Review of a minibinder against the ribosome assembly RNA-binding protein YhbY

Target, YhbY from Bacillota (possibly a single domain): MTSKQRAKLRSLAMKTEPIYQIGKGGVSAAMLEGLSAALEKRELIKITVLRTCEQKASQIIEALARQLNAEPVTAVGNKIVLYRRSANENIEHIEF

Starting binder, 63 residues: SPARDFYEIFMINFGKLSREESREQFQMLSLEQAKDLLEIFESEKGVSEEVIELLREVIKERQ

Predicted complex (target, then binder):
């Protein structure tokens, strides 16, 4: 992913509301399944890392992206943003 | 909508969350999102009354 593409994704992420949270239990297999479905639907998702979570957003994002086969877009404050191109042809894909 | 997206993720995870974990998830929603989610829960089959009551409790605490 180029720097220009990443900058576009970060710009879109600024206008994206969080759709889920990671709390005390961290990232489970069930959470990965749910987040994968959300990526397939939206391509760009924002996740809040709650204070009850022992790890911070910057500590989680790389492993989470790898487990989801997604691009780590940003980990700023308590927010993680991930991108993954959807295989679903019936959605409006993010264009670069 | 953000509430619909949350609902879909939550339902995939539901059987694997404790009551306390579910409350944590609900408490971080905005009041508007929590109210929107409640409407979804009440219109959908498969959401237990126990979970619906938990969300109602969270909404009441914030009003």
């Amino acid at each position: 992913m180029t720097s220009k593409q990443r900058a576009k994704l970060r710009s879109l992420a600024m206008k994206t509301e969080p759709i889920y949270q990671i709390g005390k239990g961290g990232v489970s297999a069930a959470m990965l399944e749910g987040l994968s479905a959300a990526l397939e639907k939206r391509e760009l998702i924002k996740i809040t890392v709650l204070r009850t979570c022992e790890q911070k957003a910057s500590q989680i994002i790389e492993a989470l992206a790898r487990q989801l086969n997604a691009e780590p877009v940003t980990a700023v404050g308590n927010k993680i943003v991930l991108y993954r191109r959807s295989a679903n042809e019936n959605i409006e894909h993010i264009e670069f | 909508s953000p509430a619909r997206d949350f609902y879909e993720i939550f339902m995939i995870n539901f059987g694997k969350l404790s009551r306390e974990e579910s409350r944590e998830q609900f408490q971080m929603l905005s009041l508007e999102q929590a109210k929107d989610l409640l409407e979804i829960f009440e219109s959908e089959k498969g959401v237990s009354e126990e979970v619906i009551e938990l969300l109602r409790e969270v909404i009441k605490e914030r009003q």

The site on the target combined a loop spanning E17 to Q21, a helical face running from A30 to the basic pair K41 and R42, and a loop patch at L50 and T52. The binder's first helix lay against the helical face and target I19 and Y20, while its second helix reached target Y20, Q21, L50 and T52. All structures and binding effects described here were computed, and none was measured experimentally. Each step was compared with the baseline, the best design up to that point, and all mutations were in the binder.

Step 1, G15P in the first helix, was predicted to improve binding. Neither residue kept up a contact with the target, but nearby binder N13 gained packing against target M31. The more rigid proline may have adjusted the local backbone. G15P entered the baseline.

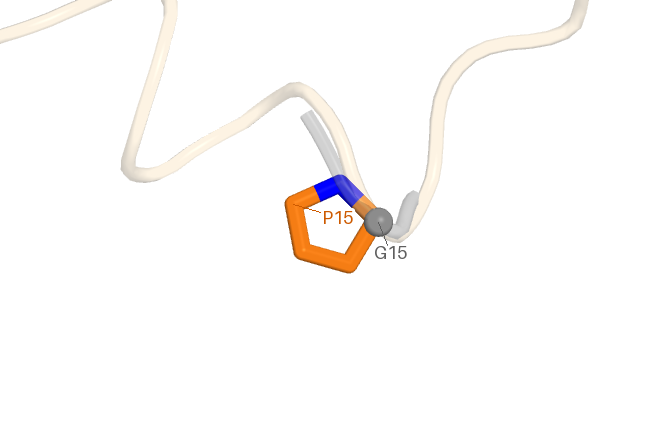
G15P, with the old side chain gray and the new one orange; target residues, blue in close-ups, are too distant to appear here. Only one of the repeated predictions is pictured each time, with dashes for its possible hydrogen bonds; the text goes by what most predictions agree on, which may be fewer bonds.

In step 2, I12A, computed binding went down sharply. Binder I12, in the first helix, had rested against target E33 and G34, and with alanine the model could not place the binder reliably. The smaller side chain probably left that surface poorly covered. The baseline was kept.

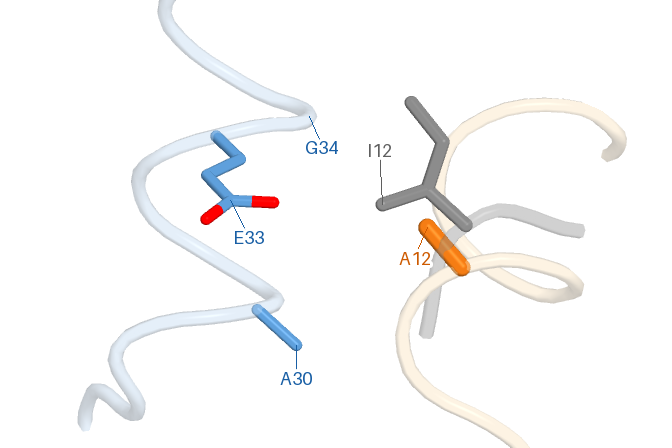
I12A beside target A30, E33 and G34.

Step 3, E24R + L29Q, made the design much less likely to bind, by the model. Binder E24, in the second helix, had lain against target L50 and hydrogen-bonded to T52, whereas binder loop residue L29 only grazed target Q21. No dependable complex emerged. Loss of the glutamate's contacts was a plausible cause, though not an isolated one, and both mutations were dropped.

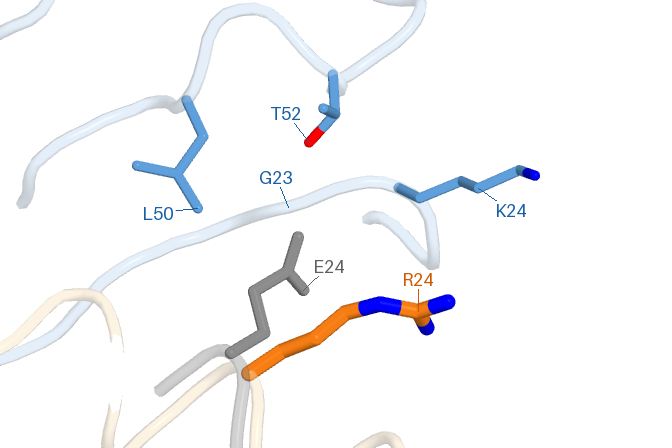
E24R with target G23, K24, L50 and T52.

Step 4, Q27N in the second helix, was predicted to impair binding severely and was discarded. Binder Q27 had no persistent contact with the target, yet shortening it left the binding mode uncertain. The contacts did not explain this result.

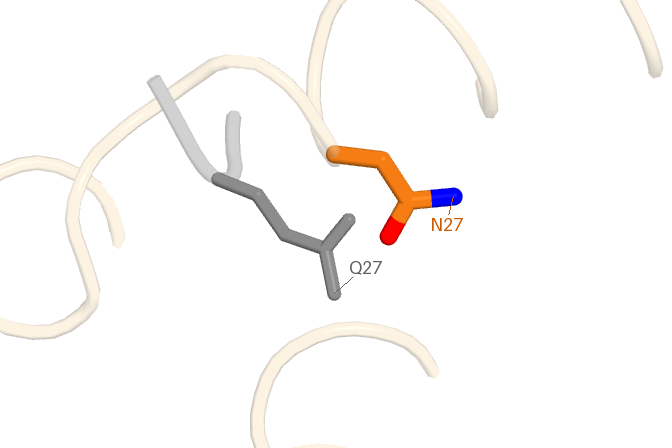
Q27N, with no target residue near enough to draw.

With I9A + E24D in step 5, computed binding fell steeply. Binder I9 had sat at the centre of the first helix's interface, among target I19, Y20, G34 and A38. Alanine would fill less of that hydrophobic space, and aspartate might not reach target T52 as binder E24 had. Either could explain why the model found no settled arrangement, and neither was kept.

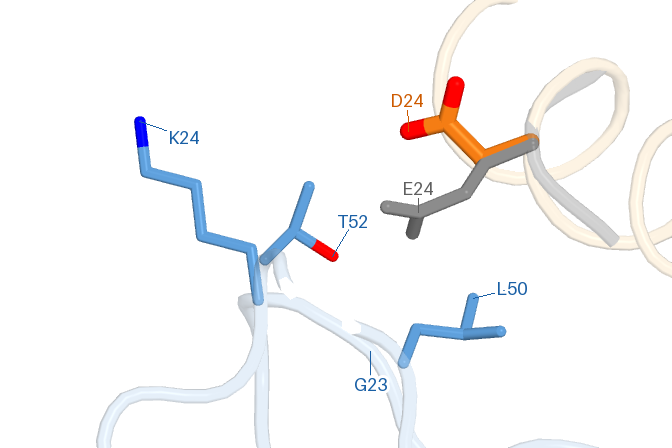
E24D laid onto the earlier design's pose, near target G23, K24, L50 and T52.

Step 6, D5Q + F10Y in the first helix, was predicted to diminish binding greatly. Binder D5 had formed salt bridges with target K41 and R42 and leaned on I19, while binder F10 only brushed target Y20. The variant could not be positioned with confidence and was set aside. Neutral glutamine cannot form those salt bridges, although the tyrosine may also have contributed.

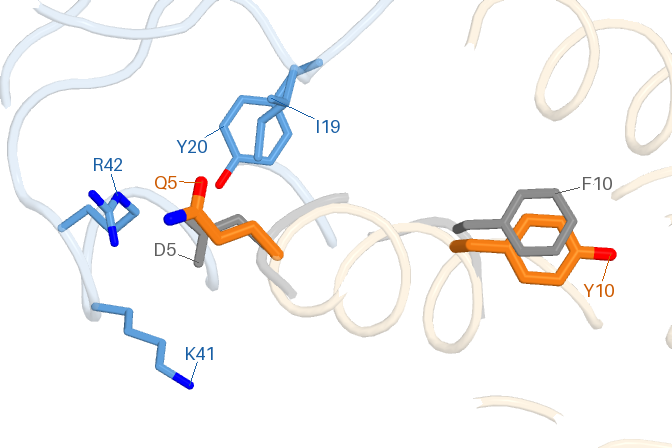
D5Q + F10Y with target I19, Y20, K41 and R42.

Step 7, P2N + Q25Y, left the design far less likely to bind, by the model. Binder P2, at the start of the first helix, had touched target E17. Binder Q25, in the second, had fitted against target Y20 and Q21 and hydrogen-bonded to the latter's backbone, a role perhaps unsuited to a bulky ring. No reliable complex was available to check this, and the baseline stood.

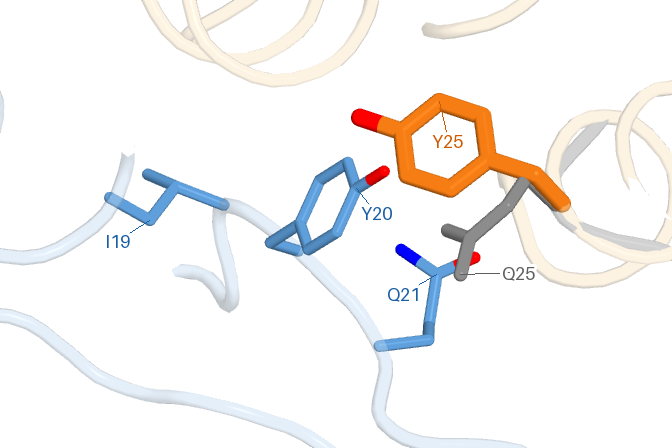
Q25Y overlaid on the earlier design's pose, with target I19, Y20 and Q21.

In step 8, E8W + Q25V, computed binding dropped heavily. Tryptophan removed the first-helix charge that had paired with target K41, and valine lacked the amide of binder Q25, which had bonded to the target Q21 backbone. Either loss might account for the binder's uncertain placement. The pair was rejected.

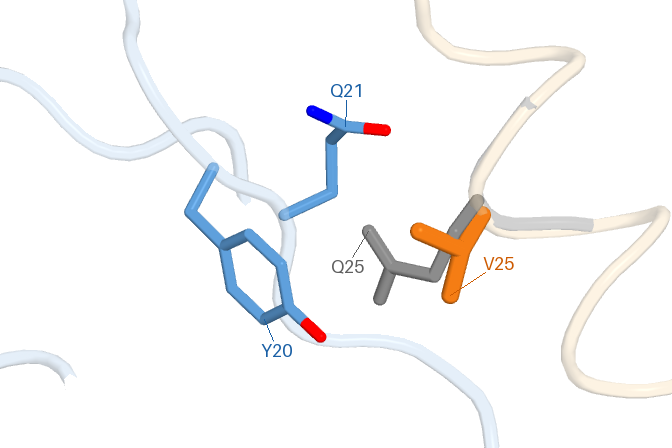
Q25V overlaid on the earlier design's pose, with target Y20 and Q21.

Step 9, K16N + E24K, was predicted to impair binding strongly and was not retained. Binder K16, in the first helix, had only skimmed target S28 and A30, while binder E24 had engaged target L50 and T52. The model gave no trustworthy complex. A positive charge near target K24 may have been unfavorable, but the two mutations were not separated.

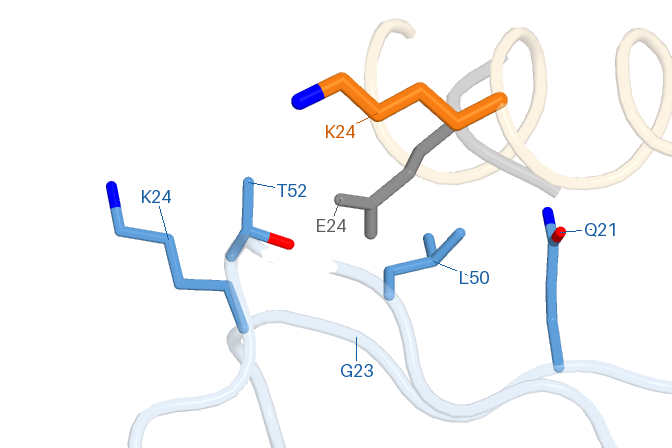
E24K among target Q21, G23, K24, L50 and T52.

Step 10, I12A + N13H, was predicted to boost binding. Binder A12 made only light contact with target A30 and G34. Binder N13 had hydrogen-bonded to the backbone of target A30 and M31; H13 still lay against both, but now bonded to and packed against target Y20. Binder I9 also gained contact with target L35. Because I12A alone had fared badly on the same baseline, the histidine accounted for the rescue, probably by bridging the target's loop and helix. Whether alanine helped make room for it was not tested. Both mutations joined the baseline.

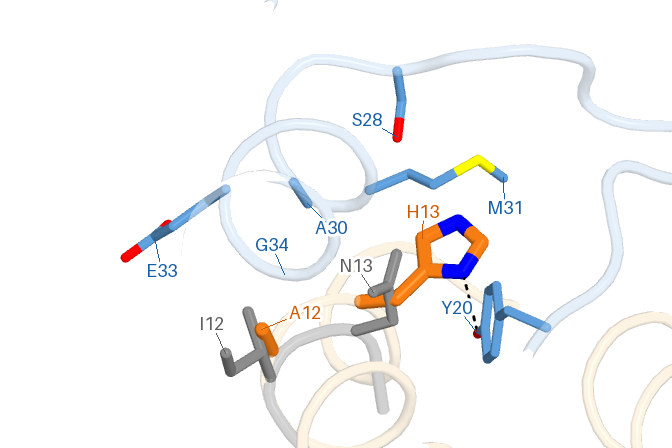
I12A + N13H with target Y20, S28, A30, M31, E33 and G34.

After step 11, D5R + E24V, the design was much less likely to bind, by the model. Arginine put a positive charge where binder D5 had paired with target K41 and R42. Valine could not reproduce the hydrogen bonds from binder E24 to target T52 and the K24 backbone. Both changes plausibly contributed to an unresolved binding mode, and the baseline was unchanged.

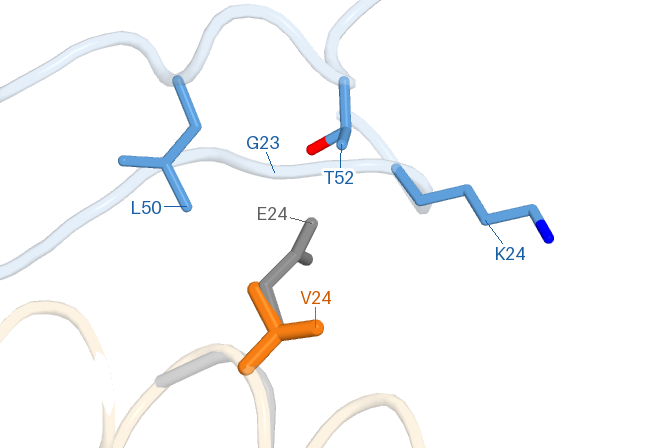
E24V laid onto the earlier design's pose, beside target G23, K24, L50 and T52.

Step 12, D5W + F10V, sent computed binding far down and was discarded. Tryptophan could not keep the salt bridges to target K41 and R42, and the complex was poorly defined. Binder F10 had little contact with target Y20, but shrinking it might have disturbed the binder's own packing.

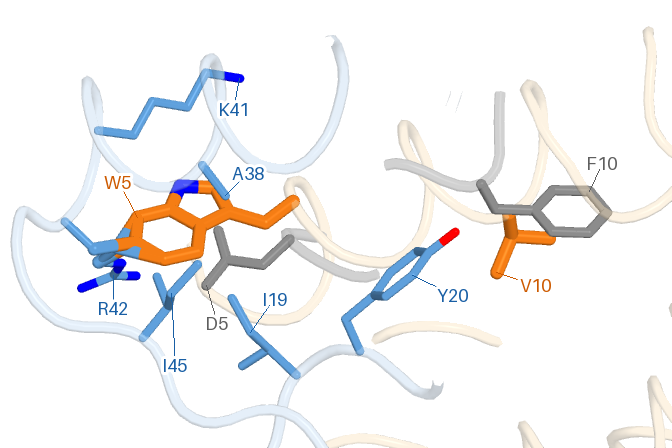
D5W + F10V with target I19, Y20, A38, K41, R42 and I45.

Step 13, P2I + H13A, was predicted to diminish binding substantially. Binder I2 met target E17 more fully than proline had, and the backbone of binder S1 gained a hydrogen bond to target R42. However, binder A13 lost the hydrogen bond to target Y20 and the contact with M31, scarcely reaching Y20 and A30. Links from binder E8, K16 and E24 to target K41, A30 and K24, respectively, also disappeared. Removing the histidine seemed the likelier cause, and the baseline stayed.

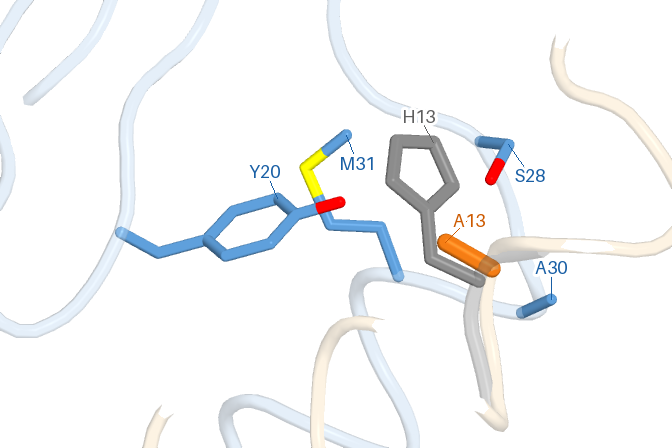
H13A with target Y20, S28, A30 and M31.

With E8Q + H13N in step 14, computed binding declined sharply. Glutamine gave up the salt bridge to target K41, and asparagine removed the ring that had met target Y20. This also recreated the binder's A12 and N13 pairing from step 2, which likewise had no reliable placement, so E8Q could not be judged separately. Neither mutation was adopted.

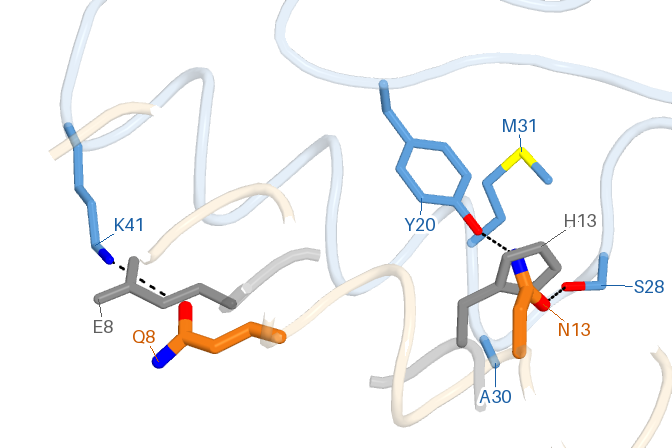
E8Q + H13N with target Y20, S28, A30, M31 and K41.

Step 15, P2I + D36E, made the design more likely to bind, by the model. Isoleucine turned a glancing contact with target E17 into fuller packing, while binder position 36, in the third helix, had no lasting target contact before or after. Binder M28 gained contacts with target P18 and I19, and the backbone of binder E24 bonded to target Q21. In exchange, binder E24 lost its bond to target K24 and its packing against T52, and binder Q25 lost a hydrogen bond to target Q21. Closer packing along the target loop may explain the gain, but neither mutation was tested alone. Both were carried forward.

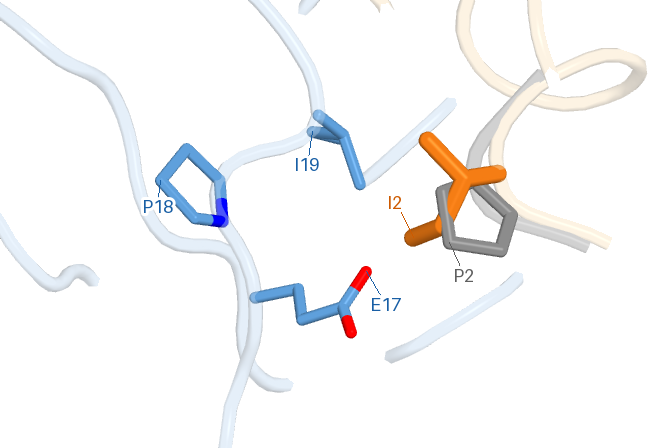
P2I beside target E17, P18 and I19.

Step 16, E24F, was predicted to impair binding greatly and was dropped. The backbone hydrogen bond to target Q21 survived, but the contact with target L50 and the hydrogen bond to T52 did not. This single mutation suggested a need for glutamate's reach and hydrogen-bond acceptor together, consistent with the earlier arginine, aspartate, lysine and valine variants.

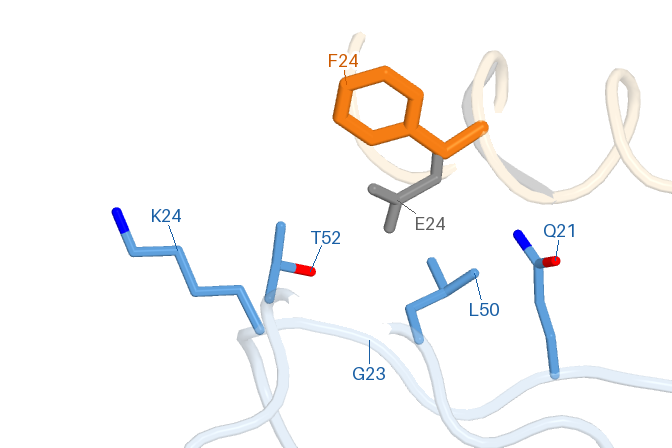
E24F with target Q21, G23, K24, L50 and T52.

Step 17, K60R, left computed binding essentially unchanged. The swap preserved the charge at a fourth-helix position where neither residue engaged the target. The baseline kept its lysine.

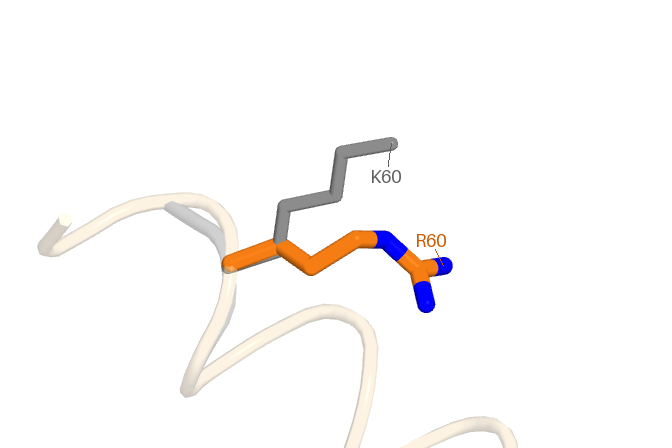
K60R, with no target residue close enough to show.

In step 18, I9M, computed binding went down by a wide margin. Methionine retained contact with target Y20, G34 and L35 but lost I19 and A38. Binder D5 shifted its packing from target I19 to R42, binder H13 lost target A30, and binder E24 lost its bond to target T52. Isoleucine's branched shape apparently seated the interface in a way that flexible methionine did not, and it stayed in the baseline.

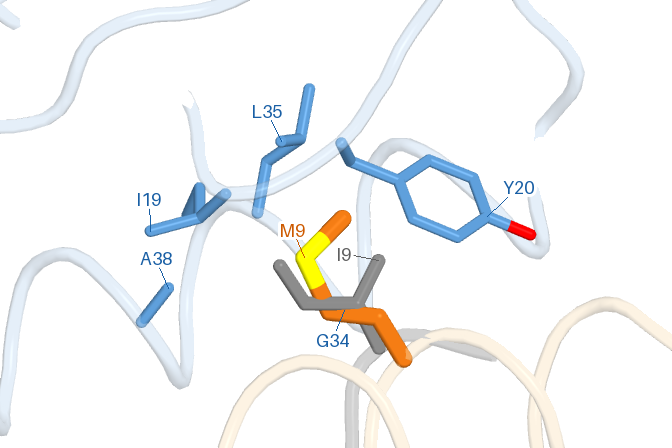
I9M among target I19, Y20, G34, L35 and A38.

Step 19, D5Y + E8Q, made binding far less likely, by the model, and was rejected. Both acids that had paired with target K41, including the one that also reached R42, became neutral. The lost charge complementarity probably explained why no convincing complex was found.

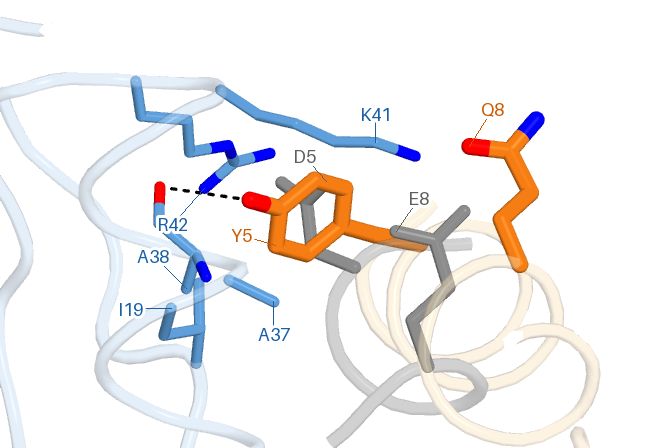
D5Y + E8Q with target I19, A37, A38, K41 and R42.

The best design overall came from step 15 and carried P2I + I12A + N13H + G15P + D36E. Its predicted binding was far better than that of the starting design, and its interface was modelled with confidence.

Final binder: SIARDFYEIFMAHFPKLSREESREQFQMLSLEQAKELLEIFESEKGVSEEVIELLREVIKERQ

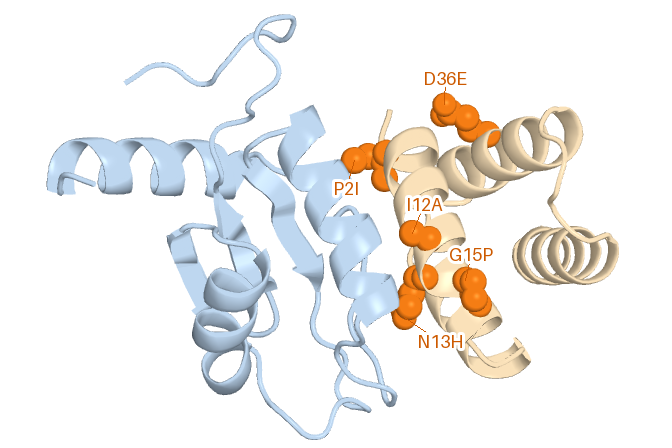
The whole final complex, with the target pale blue, the binder pale orange and the side chains that differ from the start as orange spheres.

Taken together, the predictions favored a binder that surrounded target Y20 and made polar contacts on either side. In the binder's first helix, that meant branched, hydrophobic I9 for the patch formed by target I19, Y20, G34, L35 and A38, and H13 to link target Y20 with A30 and M31. Acids at binder positions 5 and 8 suited target K41 and R42. In the second helix, binder E24 served target L50 and T52, and binder Q25 offered an amide to the target Q21 backbone. The evidence for binder positions 5, 8 and 25 came only from paired mutations, as did the support for isoleucine at position 2. Binder F6, M28 and Q33 also contacted the target loop but were never varied.

The predictions argued against neutralizing or reversing the interface acids, reshaping binder I9, replacing binder H13 or Q25, and shrinking binder position 12 without histidine beside it. They also advised care at positions without direct contacts, since proline was favored at binder position 15 and even the conservative Q27N sharply reduced computed binding.